# A minibinder against ribosomal protein uL24

The target was uL24, a protein of the large ribosomal subunit, here from Gammaproteobacteria. The site combined a strand and loop near the start of its chain with a short helix, a strand and another loop farther along, and offered a mix of hydrophobic side chains, positive charges and exposed backbone.

Target sequence: MNRIKKGDEVIIIAGKNKGNTGTVESVKDDRVVITGQNLVTKHIKGNPMTGETGGLIKKEAAIHTSNVMLVEDGKGVRVGFRDEAGKKVRFSKKSGATI

Starting binder, a helical miniprotein of 64 residues: MKYLSKETAQNIKDALEYMKENDFDDEDMEEQVDEMYKAAEGEEQSEGGYEEAKEILREVKNAQ

The predicted pose of the binder on its target:
Amino acid sequence: MNRIKKGDEVIIIAGKNKGNTGTVESVKDDRVVITGQNLVTKHIKGNPMTGETGGLIKKEAAIHTSNVMLVEDGKGVRVGFRDEAGKKVRFSKKSGATI
Amino acid sequence: MKYLSKETAQNIKDALEYMKENDFDDEDMEEQVDEMYKAAEGEEQSEGGYEEAKEILREVKNAQ
Repeated sequence: MNRIKKGDEVIIIAGKNKGNTGTVESVKDDRVVITGQNLVTKHIKGNPMTGETGGLIKKEAAIHTSNVMLVEDGKGVRVGFRDEAGKKVRFSKKSGATI
Repeated sequence: MKYLSKETAQNIKDALEYMKENDFDDEDMEEQVDEMYKAAEGEEQSEGGYEEAKEILREVKNAQ
């Protein structure tokens, strides 16, 4: 079970984007993409064979999950996992609530 | 730092400063360091690297 899921509100706690919050758009392996955060400029090379125009675009780059925390009530929290009814569930270590 | 990359050390420090400012206890901060160290080093973990990460924790805890 992943610590961070799509749709979670998270805060970035390390790196150049620290202090920013956002909603998780996708999760892959140990990395997350946060909507509107960690934008990088990507150079797209044109293709003369097809007539495609190159250029510069901005795209969210993934951030390692260790550099983010889940947000609960506007503050970063640590999470835990426990068994409930034969399934692992995620809970807030601050409130104890299943989230 | 002689074991951790400059980036890894700074990321650990950033996270711990956030946690100290937001009243996380020592156990939470130690778990955070452990997670970040393991993520950065993976299968290349060493006692020296782990001790360097723990020293960063001690420095953050002792800062005013």

Nothing was measured in a lab: the structures and the outcomes alike came from computation. In each round, a script made replacements in the working design, the best one so far, and the variant was compared with it.

At the start, the binder's helix 1 lay along the target's Ile13 to Lys18. The binder's Tyr18, Met19 and loop residue Phe24 covered a hydrophobic patch around the target's Ile11, Ile13, Met69 and Val77, while helix 2 faced the target's Ser66 and Arg78.

## The hydrophobic patch and the target's Lys18 loop

Once Y18W/F24Y was introduced in round 1, the predicted interaction weakened. The binder's Tyr18 had packed against the target's Ile11, Ile13 and Gly76 and hydrogen-bonded to the Gly76 backbone. Tryptophan kept the isoleucines and reached Met69, but lost Gly76. The new Tyr24 took over that hydrogen bond and stayed on Met69, while giving up Phe24's contacts with the target's Val77 and Arg78. The binder's Met19 also left Arg78, and its Ala39 picked up the target's His64. The bulkier rings may have fitted this patch less snugly.

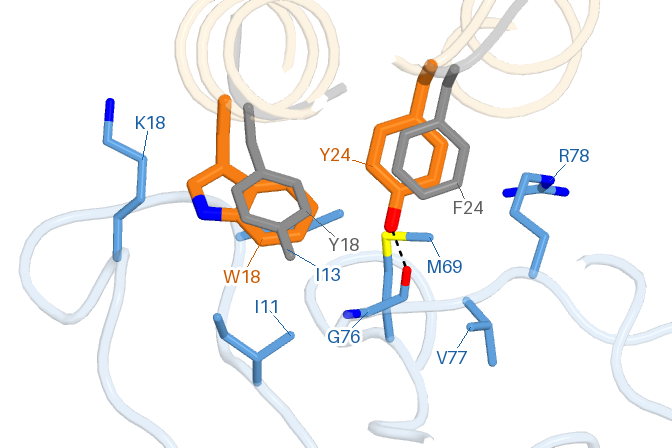
Y18W/F24Y near the target's Ile11, Ile13, Met69 and Gly76, with old side chains gray, new ones orange and target residues blue. In every panel, a dashed line is a polar contact in that particular model; only those that persist from model to model count as bonds in the text.

Next to the working design, round 2's D14R/F24L/D28Q/M36L was predicted to bind far worse. It had no reliable pose, leaving only the old contacts as clues. The binder's Asp14 had packed on the target's Ala14 and Lys18, formed a salt bridge with that lysine and hydrogen-bonded to the Gly15 backbone. Arginine would put like charges together there. The variant also removed the Phe24 ring and the charge of Asp28, which had rested on the target's Arg78, so the blame could not be assigned. The binder's Met36 had only grazed the target.

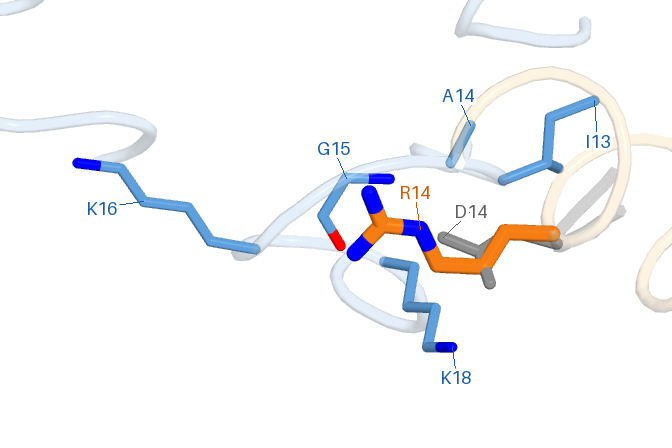
D14R laid onto the earlier design's pose, beside the target's Ala14, Gly15 and Lys18.

Round 3 tested D14V/E35T, and the modelled binding was weaker. Val14 still touched the target's Lys18, but could offer neither the salt bridge nor the side-chain hydrogen bond. Thr35 stayed against the target's Ser66 without Glu35's salt bridges to Arg3 and Arg78. The backbone hydrogen bond between the binder's Ala15 and the target's Ile13 went too, suggesting that helix 1 sat less securely.

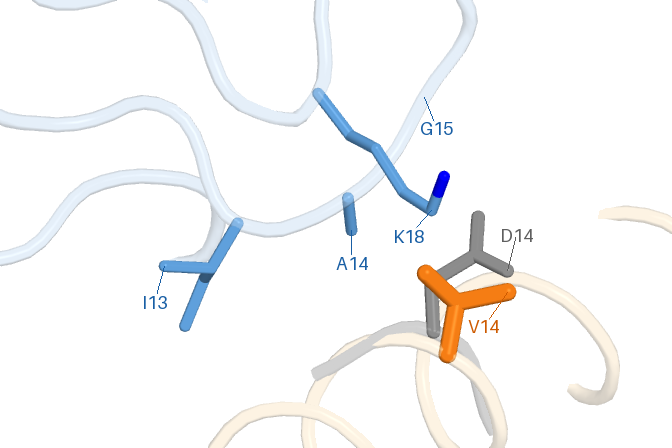
D14V beside the target's Ile13, Ala14, Gly15 and Lys18.

After Y18M/M19A/F24H in round 4, the expected affinity was far lower, and the binder could not be placed with confidence. These three positions had covered the hydrophobic patch, with Met19 lying on the target's Met69 and Arg78. Methionine lacks tyrosine's ring and hydroxyl, alanine has little reach, and histidine is more polar than phenylalanine. Together they probably left the patch poorly covered.

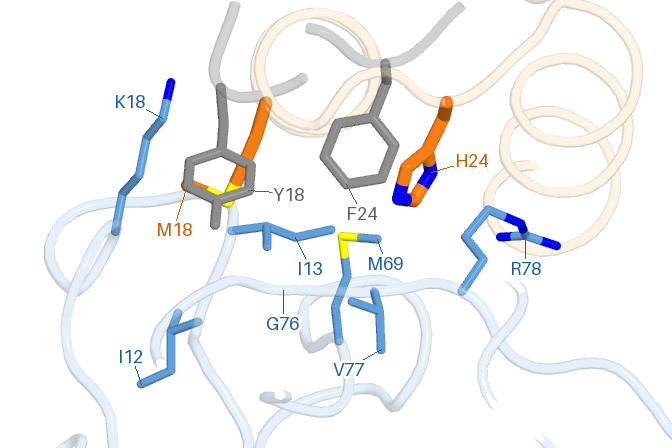
Y18M/F24H near the target's Ile13, Met69, Gly76, Val77 and Arg78.

With D14N/E35Q in round 5, the computed interaction weakened sharply. No dependable pose emerged. Both amides resemble the acids they replaced, but cannot form their salt bridges to the target's Lys18, Arg3 and Arg78. Lost charge was a plausible cause, although round 3 had removed the same charges at less cost, a difference the contacts did not explain.

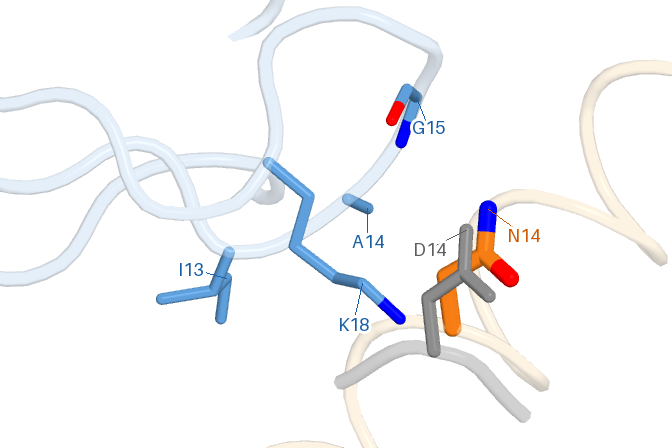
D14N beside the target's Ala14, Gly15 and Lys18.

Round 6's D14L/M19E/F24W/E35Q was also predicted to bind far worse than the working design, and its position on the target was uncertain. It removed the same two acids, put a charge where the binder's Met19 had packed on the target's Met69, and enlarged the ring at position 24. Any of these could have disturbed the fit.

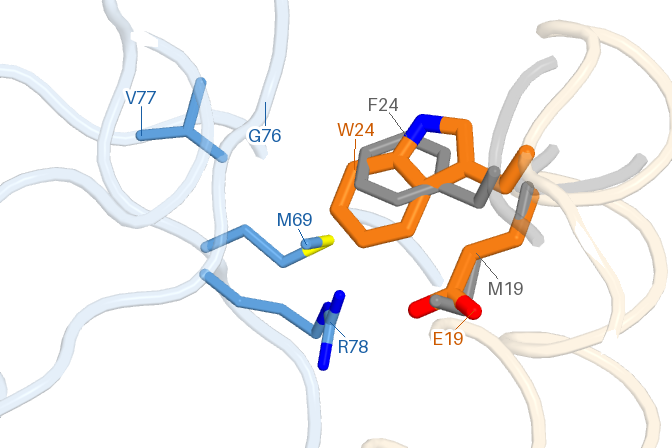
F24W/M19E near the target's Met69, Gly76, Val77 and Arg78.

Round 7 tried D14V/Y18I/M19I, which bound much more weakly in the model and had no convincing pose. Valine again removed the partner for the target's Lys18, and isoleucine could not supply Tyr18's hydrogen bond to the target's Gly76. All three new residues branch close to the backbone, which tends to suit helices poorly, so hydrophobicity alone was probably not enough.

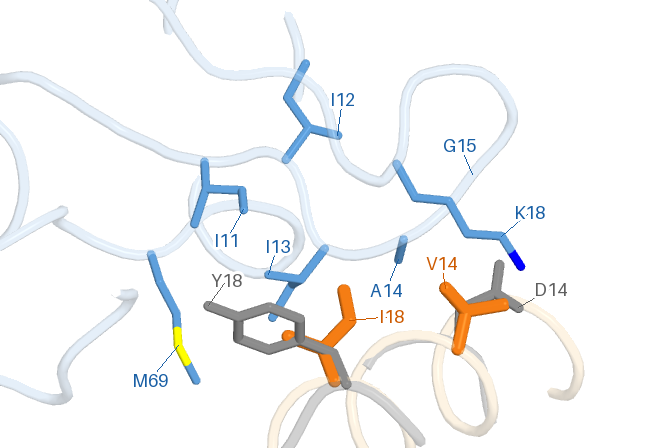
Y18I/D14V laid onto the earlier design's pose, near the target's Ile11, Ile13, Lys18 and Met69.

## The binder's periphery and the face of helix 1

After M1Q/Y37F in round 8, the predicted affinity was higher, and this variant became the working design. Neither position, one at the binder's N-terminus and one in helix 2, touched the target steadily before or after. The binder's Ala39 gained contact with the target's His64, perhaps through a small shift of helix 2. That contact had also appeared in round 1, however, so it was hardly a full explanation.

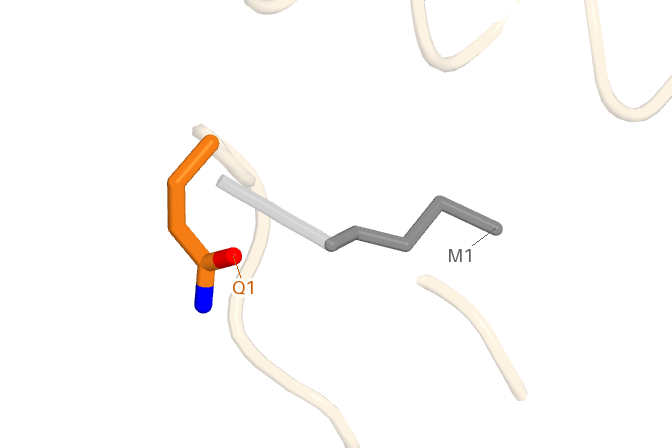
M1Q, with the old binder laid onto the new pose and no target residue close enough to draw.

Once N11Q/D14F/M36F was introduced in round 9, the modelled interaction became much weaker. No pose could be trusted. The binder's Asn11 had packed on the target's Ala14 and, like Asp14, hydrogen-bonded to the Gly15 backbone. Lengthening one and making the other aromatic may have undone their hold on this loop. Phe36 also added bulk where methionine had only brushed the target's Ala14, Ser66 and Asn67.

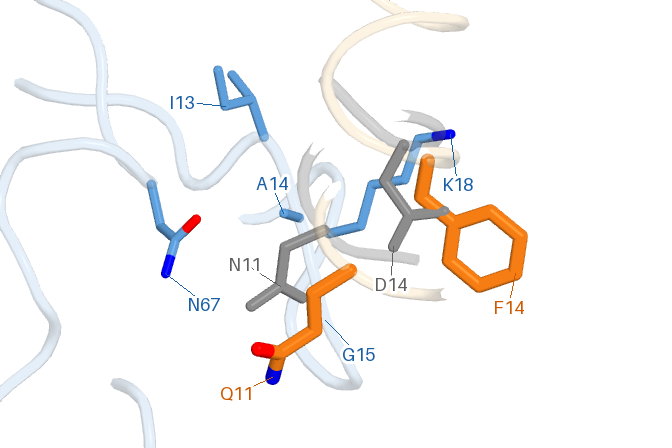
D14F/N11Q near the target's Ala14, Gly15, Lys18 and Asn67.

Compared with the working design, round 10's D14E/A15I/D28N/M36Y was expected to bind far worse, and it lacked a credible pose. Glutamate preserved the charge at position 14 but extended its reach. The binder's Ala15 had sat against the target's Ile13, close enough for their backbones to hydrogen-bond, and isoleucine may have been too large for that space. With the binder's Asp28 neutralized and position 36 enlarged as well, no single cause stood out.

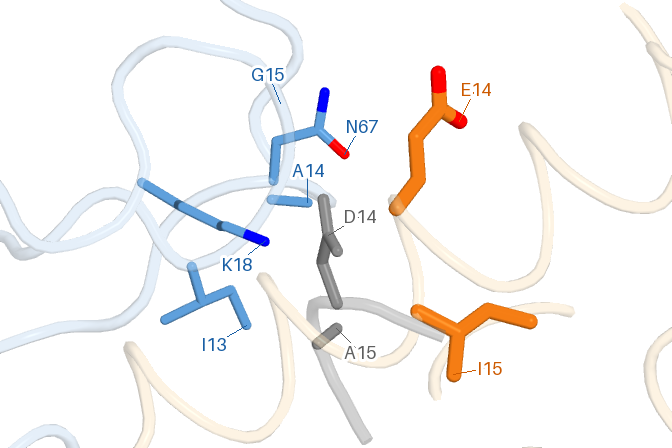
D14E/A15I laid onto the earlier design's pose, beside the target's Ile13, Ala14, Gly15 and Lys18.

Round 11 evaluated K6E/G42P/E51A. Predicted binding was stronger, and all three replacements were carried forward. They lay in helix 1, a loop and helix 3, without steady target contacts in either form, so the interface offered no explanation. Proline can stiffen a loop and alanine favors helices, which may have steadied the binder's fold.

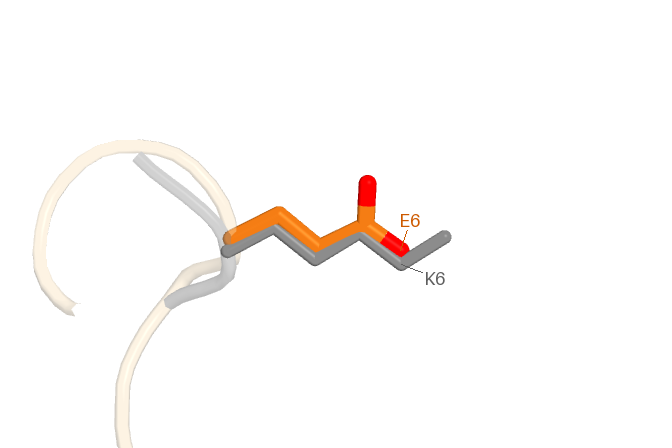
K6E, with no target residue close enough to draw.

After K2N/E21K in round 12, the computed affinity was about the same, and the working design was kept. Neither the binder's loop position 2 nor its helix 1 position 21 engaged the target steadily, before or after, which may be why changing their charges mattered so little.

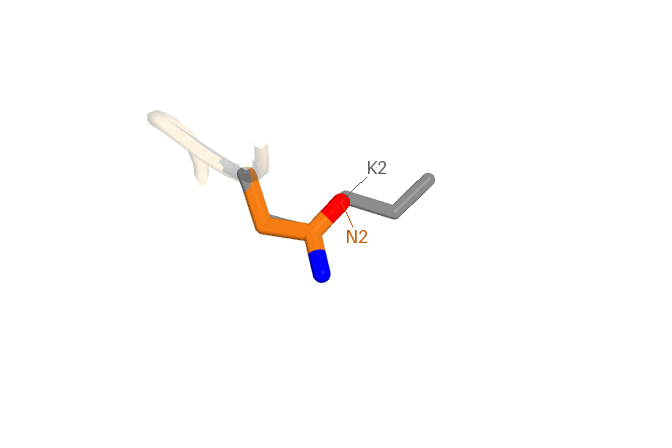
K2N, with no target residue close enough to draw.

With N11W/Y18M/N22Y/F24Q in round 13, the predicted interaction weakened greatly. Several contacts were new. Trp11 hydrogen-bonded to the target's Asn67, Tyr22 packed on its Lys75 and Gly76, and Gln24 hydrogen-bonded to the backbone of its Gly76 and Arg78. The binder's Asp28 also paired with the target's Lys93.

But Met18 touched only the target's Ile13 and Lys18, abandoning Ile11, Met69 and Gly76, and Gln24 lost the packing on Val77 and Arg78. The hydrogen bonds from binder positions 11, 14 and 15 to the target's Gly15 and Ile13 all disappeared, as did Glu35's packing on the target's Ser66. The additions apparently could not make up for unseating helix 1.

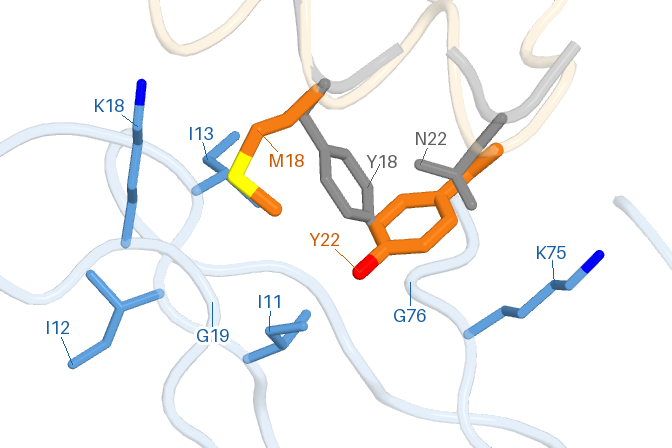
Y18M/N22Y near the target's Ile11, Ile13, Lys18, Lys75 and Gly76.

## Helix 2 and the target's Ser66 and Arg78

Round 14's E31W/E35R/G48E/K54L was predicted to bind better than the working design, and took its place. The binder's Glu31 had formed salt bridges with the target's Arg78 and Lys93. Trp31 instead packed on Arg78, a pairing that suits a broad aromatic ring and a flat, positive group. Arg35 gave up Glu35's salt bridges to the target's Arg3 and Arg78, kept the packing on Ser66, and hydrogen-bonded to the backbone of Thr65, Ser66 and Val68. Arginine's long side chain is well suited to reaching exposed carbonyls.

The binder's Asp28 now formed a salt bridge with Arg78, while its Met19 lost the target's Met69 and its Gln32 lost a hydrogen bond to Arg78. Positions 48 and 54, in helix 3, made no steady target contact. The reorganized helix 2 seemed the likeliest source of the gain, though no replacement was tested alone.

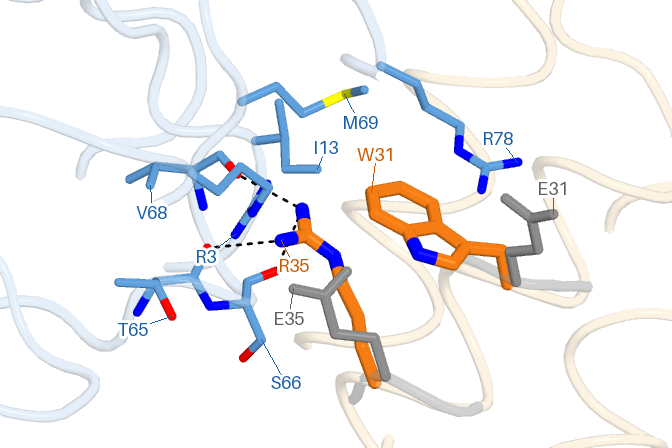
E35R/E31W near the target's Thr65, Ser66, Val68 and Arg78.

Round 15 tested W31E/R35E/A39G, and modelled binding was weaker. The glutamates recovered their old salt bridges, and packing by the binder's Met19 and Phe24 and the hydrogen bond from its Gln32 returned. Gone were the tryptophan packing, the arginine's backbone hydrogen bonds and the Asp28 salt bridge, while Gly39 scarcely reached the target's His64. This supported the value of Trp31 and Arg35 as a pair, although glycine could also have cost packing or loosened the helix.

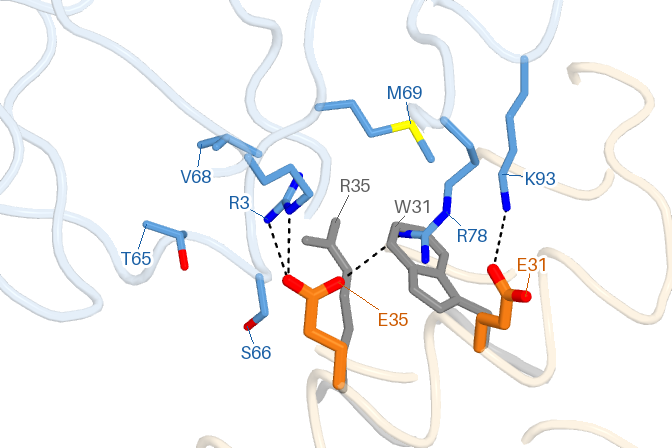
R35E/W31E near the target's Arg3, Ser66, Arg78 and Lys93.

After A15I/N22S/E27R/Q32I in round 16, the expected affinity was far lower, with no well-defined pose. Isoleucine again occupied Ala15's close spot against the target's Ile13, and Ile32 could not make Gln32's hydrogen bond to the target's Ser66 backbone. The binder's positions 22 and 27 had only skimmed the target's Lys75 and Arg78, though Arg27 may have added repulsion. Crowding at position 15 would fit both this result and round 10, but was never isolated.

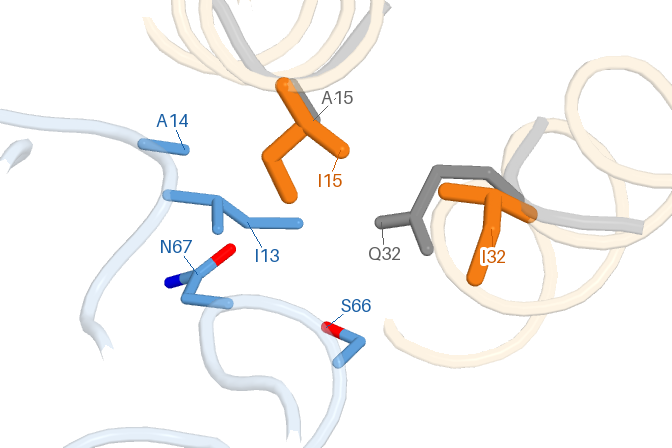
A15I/Q32I laid onto the earlier design's pose, beside the target's Ile13, Ala14, Ser66 and Asn67.

## What this target wants

The best design came from round 14 and carried M1Q/K6E/E31W/E35R/Y37F/G42P/G48E/E51A/K54L. It had a confidently modelled interface and was predicted to bind far better than the starting design.

Final sequence: QKYLSEETAQNIKDALEYMKENDFDDEDMEWQVDRMFKAAEPEEQSEEGYAEALEILREVKNAQ

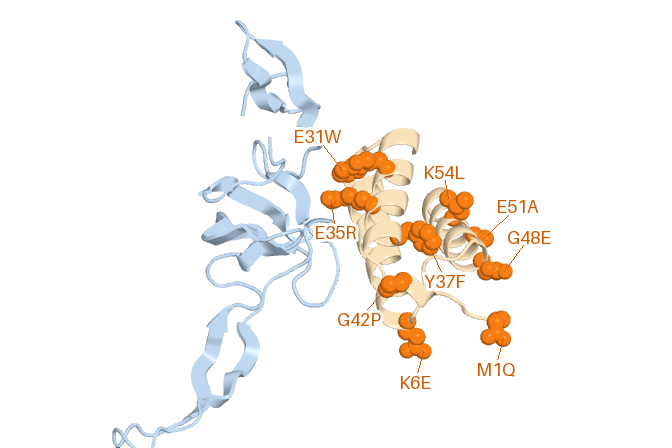
The whole final complex, with the target pale blue, the binder pale orange and side chains that differ from the start as orange spheres.

On helix 1, the predictions favored short polar side chains against the target's Gly15 and Lys18, namely Asn11 and the negatively charged Asp14, and a small Ala15 against its Ile13. Over the hydrophobic patch they favored Tyr18, which combined packing with a hydrogen bond to the target's Gly76, and Phe24 on its Met69 and Val77.

On helix 2, they favored the aromatic Trp31 and acidic Asp28 around the target's Arg78. Gln32 and Arg35 supplied hydrogen bonds to the target's backbone around Ser66, and Ala39 rested on its His64. Positions away from the interface were also worth varying.

Because replacements always came in groups, the cautions apply to combinations. The predictions argued against variants that replaced the binder's Asp14, enlarged Ala15, exchanged the rings at 18 and 24, or removed the acid at 35 in favor of a neutral residue. They also argued against simply meeting every positive charge with an acid: along helix 2, aromatic packing and backbone hydrogen bonds, with one well-placed aspartate, fared better.